# Reviewing a minibinder against an anti-sigma factor antagonist

The binder covers a largely helical surface on an anti-sigma factor antagonist from unclassified Acidobacteriota. Aromatic and aliphatic side chains make up much of this surface, with polar and charged groups among them. The binder has 66 residues and meets the target mainly through its first and third helices.

Target sequence: MVCNETRSGGPMSLAITSRIVSGVVIVDVSGKLRFLEFGLPDQINELLEEGHRDFVLNLANVTYVDSFGLGQLITIWTSIRNKGGQLILLRPTDHLQKLFHITKLDSVFNTAGEEVQAVRSARKNLTVSAQTT

Starting binder sequence: NNMKKLLEKVQELFDKIIEFLFENPSKEKAKEMVKGMKKVVDKISDDYSEAKKAFKDFLDFLEKNL

All structures here are predictions, and every effect on binding is computed from them, not measured. Each variant is built on the reference, the best design so far, and compared with it. Residues belong to the binder unless assigned to the target.

## 1. Phe22→Lys and Ala54→Val

With Phe22→Lys and Ala54→Val, computed binding goes up sharply, and this variant becomes the reference. In helix 3, Ala54 meets only target Gly71, whereas valine also reaches target Phe68 and Gln72. In helix 1, Lys22 keeps target Ile102 but gives up target His95, Lys98 and Leu99. Valine plausibly fills the space over the glycine, though the two changes are not separated here.

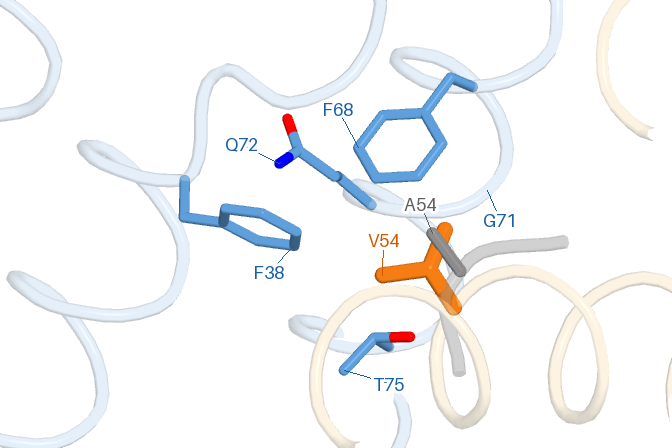
Ala54→Val beside target Phe68, Gly71 and Gln72, with the old side chain gray, the new one orange and target residues blue. The close-ups each come from a single predicted structure, whose polar contacts are dashed; the text counts only contacts that most of the models share.

## 2. Leu7→Val, Glu50→Trp and Phe55→Leu

Combining Leu7→Val, Glu50→Trp and Phe55→Leu is expected to give a much weaker binder, so the reference stands. Val7 loses target Leu36, Leu55 loses target Phe68, and Trp50 trades the target's Phe38 for its Phe35 and Phe68. Glu8 and Gln11 also leave target Phe35, suggesting that the bulky tryptophan may displace helix 1.

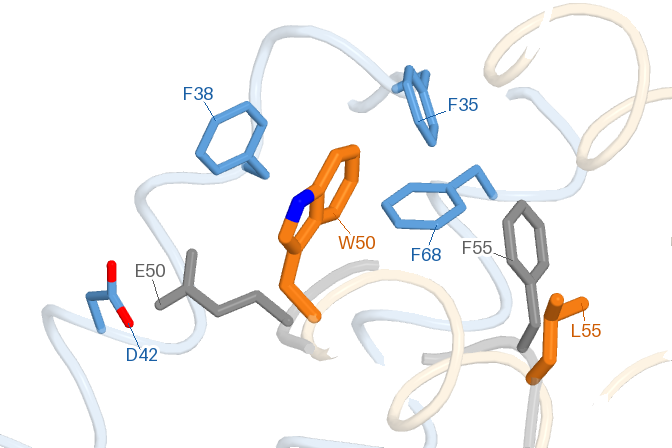
Glu50→Trp and Phe55→Leu with target Phe35, Phe38, Asp42 and Phe68.

## 3. Phe55→Leu and Phe61→Ile

Computed binding drops steeply with Phe55→Leu and Phe61→Ile, and neither is kept. In the reference, Phe55 rests on target Phe68, and Phe61 lies against target Ile74, Lys104, Leu105 and Val108. Smaller side chains may underfill both sites, but the variant cannot be placed reliably, so its contacts are unknown.

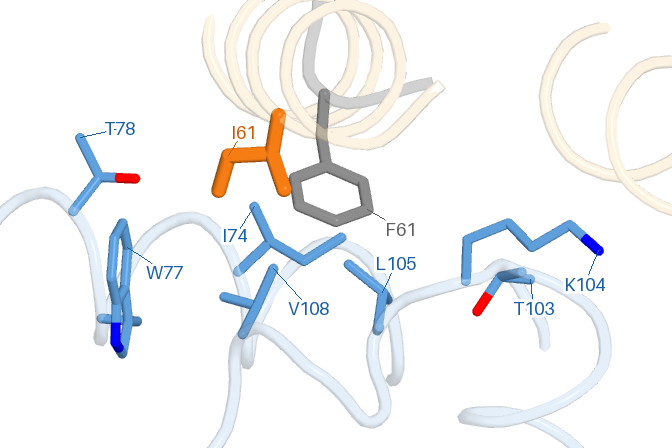
Phe61→Ile among target Ile74, Trp77, Lys104, Leu105 and Val108.

## 4. Asp57→Asn and Leu62→Tyr

The variant carrying Asp57→Asn and Leu62→Tyr is predicted to bind much more weakly and is set aside. Asn57 preserves the hydrogen bond to target Thr75 but not the packing. Tyr62 stays on target Thr103 and adds hydrogen bonds to it, while Leu7 loses target Leu36. These modest shifts do not explain so large a decline.

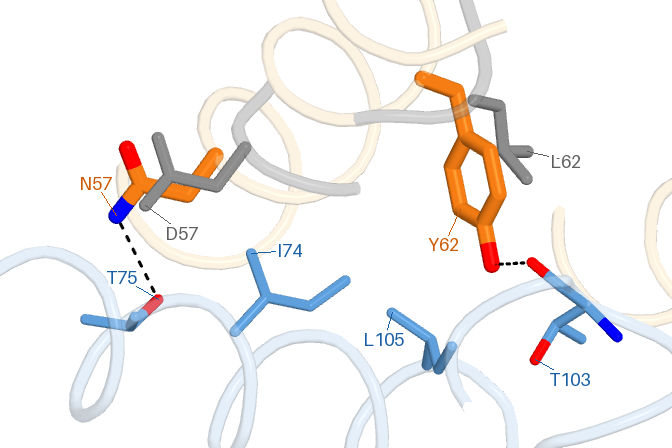
Asp57→Asn and Leu62→Tyr near target Thr75 and Thr103.

## 5. Asp57→Gly and Leu62→Glu

Asp57→Gly with Leu62→Glu sends computed binding far down, leaving the reference in place. The original residues contact target Thr75 and Thr103 respectively, and no dependable arrangement emerges for their replacements. Glycine may destabilize helix 3, and glutamate may bring a charge where nonpolar packing is preferred.

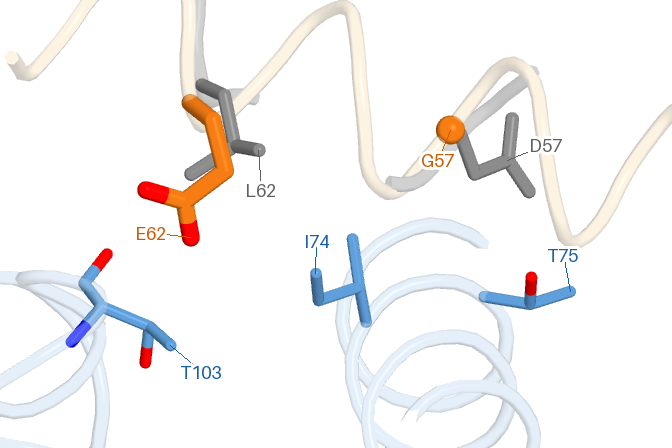
Asp57→Gly and Leu62→Glu with target Ile74, Thr75 and Thr103.

## 6. Lys22→Phe and Glu50→Lys

Lys22→Phe and Glu50→Lys are expected to make a stronger binder, and both carry forward. The restored Phe22 extends beyond target Ile102 to target Lys98 and Leu99. Lys50 maintains contact with target Phe38 and replaces a like-charge pairing with target Asp42 by a salt bridge. Both the wider packing and the complementary charge could contribute.

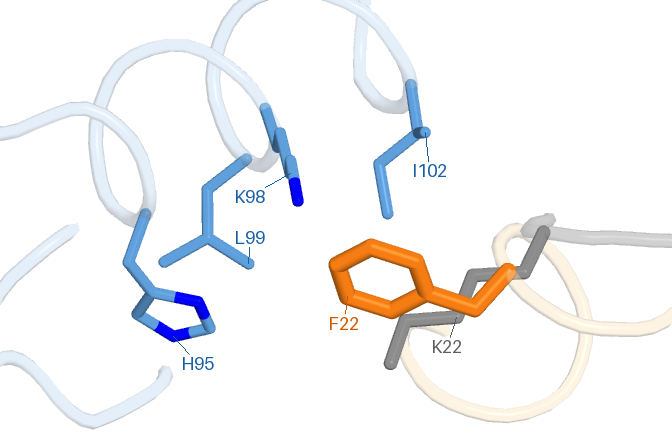
Lys22→Phe beside target His95, Lys98, Leu99 and Ile102.

## 7. Lys53→His and Val54→Tyr

Computed binding is essentially unchanged by Lys53→His and Val54→Tyr, so neither is adopted. Tyr54 keeps valine's partners and adds target Phe38, Pro41 and Thr75. However, His53 only grazes that threonine, where lysine lies against it, and Gln11 loses its hydrogen bond to target Ser67. Gains and losses may cancel.

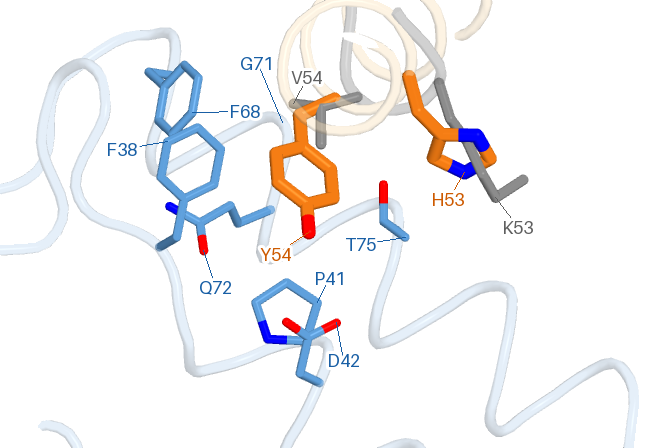
Val54→Tyr and Lys53→His with target Phe38, Pro41, Phe68 and Thr75.

## 8. Gln11→Asn and Leu66→Glu

After Gln11→Asn and Leu66→Glu, computed binding goes down and the reference holds. Gln11 hydrogen-bonds to the target's Asp66, Ser67 and Phe68 backbone. Asparagine, one carbon shorter, retains only packing against target Phe35. Lost reach seems the likelier cause, since the binder's terminal Leu66 has little contact to lose.

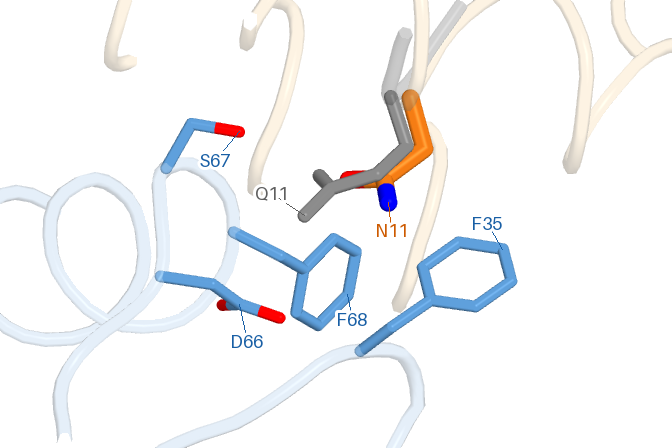
Gln11→Asn near target Phe35, Asp66, Ser67 and Phe68.

## 9. Leu7→Pro and Phe58→Val

A far weaker binder is expected from Leu7→Pro and Phe58→Val, and both are dropped. In the reference, Leu7 touches target Phe35 and Leu36, and Phe58 spans target Ser67, Leu70, Gly71 and Ile74. The new complex is too uncertain to read, but proline could distort helix 1, and valine probably cannot cover the ring's footprint.

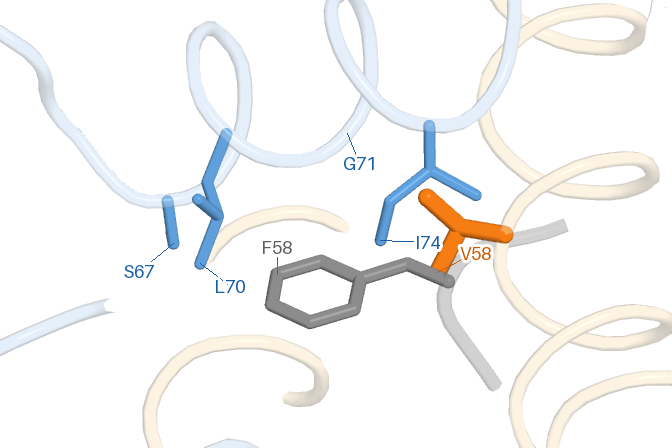
Phe58→Val with target Ser67, Leu70, Gly71 and Ile74.

## 10. Phe14→Gln and Ile18→Met

Phe14→Gln and Ile18→Met leave computed binding about level, and the reference stays. Gln14 turns a glancing contact with target Ser67 into a hydrogen bond, and Met18 moves from that serine to target Leu70, Ile102 and Thr103. Possibly offsetting this, Gln11 loses target Phe68 and Phe58 loses target Ile74.

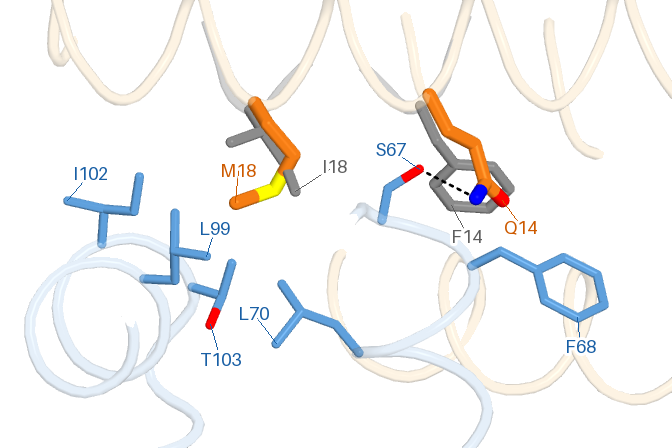
Ile18→Met and Phe14→Gln beside target Ser67, Leu70, Ile102 and Thr103.

## 11. Phe14→Gln and Phe58→Ile

Pairing Phe14→Gln with Phe58→Ile lowers computed binding greatly, and the pair is discarded. The binder has no trustworthy placement from which to read contacts. Because Gln14 is tolerated in variant 10, albeit alongside Met18, suspicion falls on removing the ring that covers target Ser67 and Gly71.

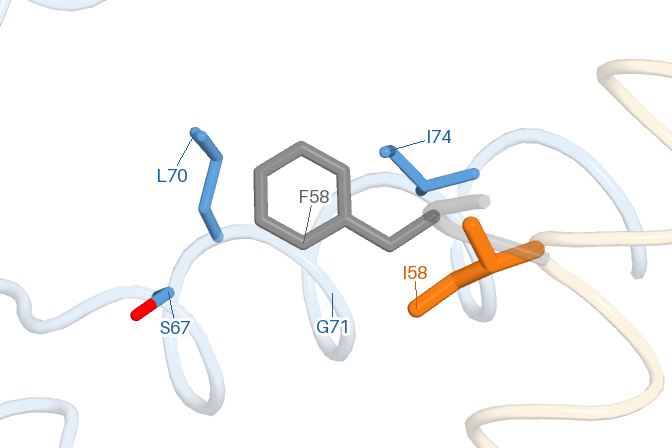
Phe58→Ile with target Ser67, Leu70, Gly71 and Ile74.

## 12. Gln11→Val, Asp15→Ser and Leu21→Tyr

With Gln11→Val, Asp15→Ser and Leu21→Tyr, the design is expected to be a much weaker binder and goes no further. In the reference, Gln11 and Asp15 both hydrogen-bond to target Ser67, and Leu21 meets target Ile102. Valine's side chain cannot form such bonds, which may matter, but the variant's geometry is uncertain and no change can be singled out.

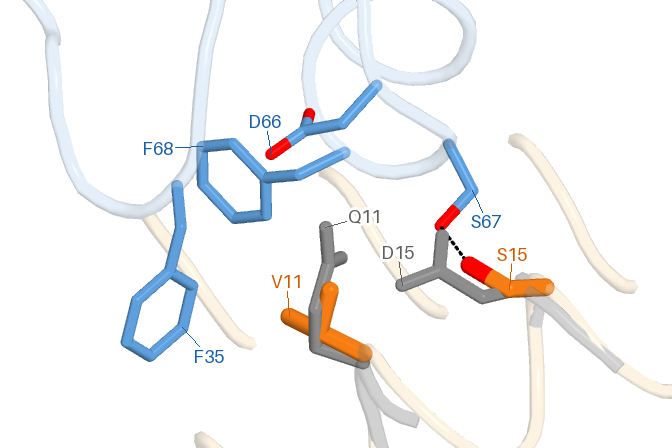
Gln11→Val and Asp15→Ser near target Phe35, Asp66, Ser67 and Phe68.

## 13. Gln11→Glu and Val54→Ala

Computed binding falls a long way with Gln11→Glu and Val54→Ala, so the reference is retained. Glu11 hydrogen-bonds to the backbone of target Ser67 and Phe68, but puts a negative charge beside target Asp66, glutamine's former partner. Ala54 loses target Gln72. Repulsion and thinner packing may both be responsible.

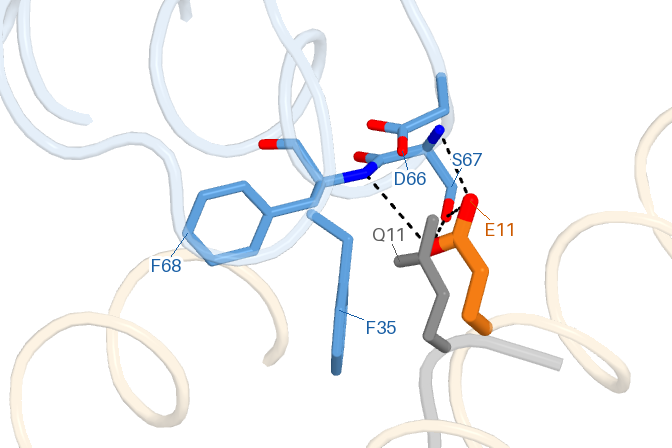
Gln11→Glu beside target Asp66, Ser67 and Phe68.

## 14. Ile18→Leu and Val54→Ser

Ile18→Leu and Val54→Ser yield a much weaker predicted binder, and neither carries forward. Leu18 keeps target Ser67 and adds target Leu70, while Ser54 keeps target Phe68 but loses target Gly71 and Gln72. Together with variants 1, 7 and 13, this suggests that position 54 needs nonpolar bulk beyond alanine's.

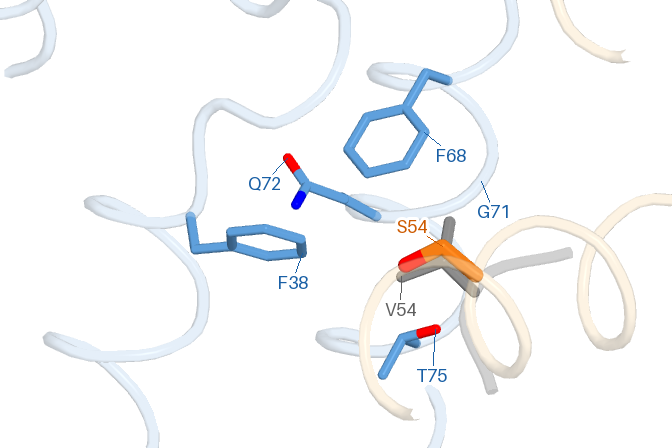
Val54→Ser with target Phe68, Gly71 and Gln72.

## 15. Gln11→His, Glu12→Lys and Phe14→Met

Computed binding goes up with Gln11→His, Glu12→Lys and Phe14→Met, making this the reference. His11 keeps only glutamine's packing against target Phe35 and hydrogen bond to target Asp66. Met14 settles against target Ser67, which phenylalanine merely brushes, and Asp15 gains hydrogen bonds to that serine. Position 12 has no lasting contact before or after. A closer fit around the serine may explain the gain, though no change is isolated.

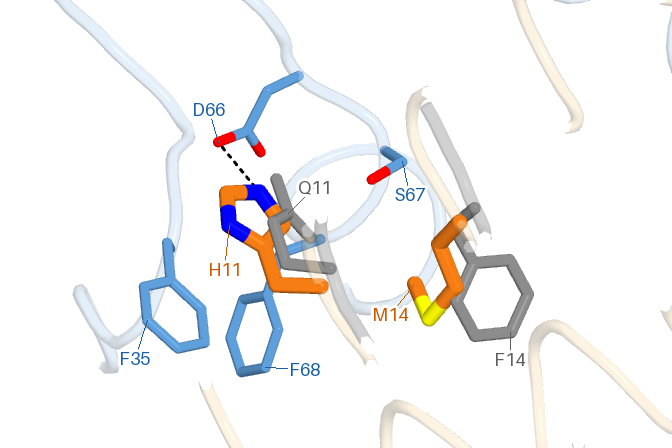
Gln11→His and Phe14→Met near target Phe35, Asp66, Ser67 and Phe68.

## 16. Lys4→Met and Asp47→Lys

Lys4→Met and Asp47→Lys make little difference to computed binding and are not retained. Met4 reaches target Leu36, where lysine has no stable partner, while loop position 47 stays unengaged. The extra peripheral contact appears to add little.

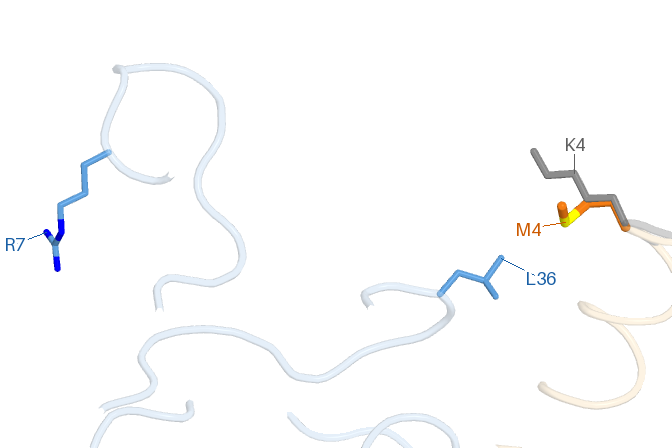
Lys4→Met with target Arg7 and Leu36.

## The resulting design

Variant 15 is the best overall and is expected to be a much stronger binder than the start. It carries Gln11→His, Glu12→Lys, Phe14→Met, Glu50→Lys and Ala54→Val, and its interface is predicted with confidence.

Final binder sequence: NNMKKLLEKVHKLMDKIIEFLFENPSKEKAKEMVKGMKKVVDKISDDYSKAKKVFKDFLDFLEKNL

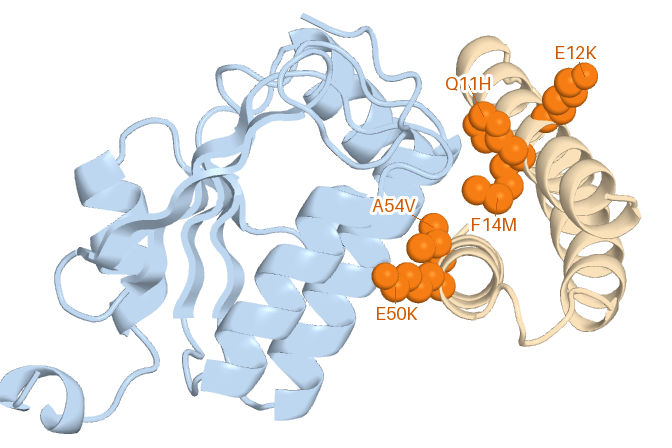
The whole final complex, with the target pale blue, the binder pale orange and side chains that differ from the start as orange spheres.

## What this target wants from a binder

Along helix 3, the predictions favor nonpolar bulk: Val54 over target Gly71, Phe55 against target Phe35 and Phe68, Phe58 by target Ser67, and Phe61 among target Ile74, Trp77 and Leu105. They also favor Lys50 opposite target Asp42, Asp57 at target Thr75 and Leu62 at target Thr103.

On helix 1, they favor histidine or glutamine at position 11, able to hydrogen-bond to target Asp66. Met14 and Asp15 engage target Ser67, while Leu21 and Phe22 cover the hydrophobic patch around target Ile102.

Because changes come in groups, these preferences are inferences. With that caution, the predictions argue against shrinking the helix 3 phenylalanines, using alanine or serine at position 54, placing a short or acidic side chain at position 11, and introducing proline or glycine into the binding helices.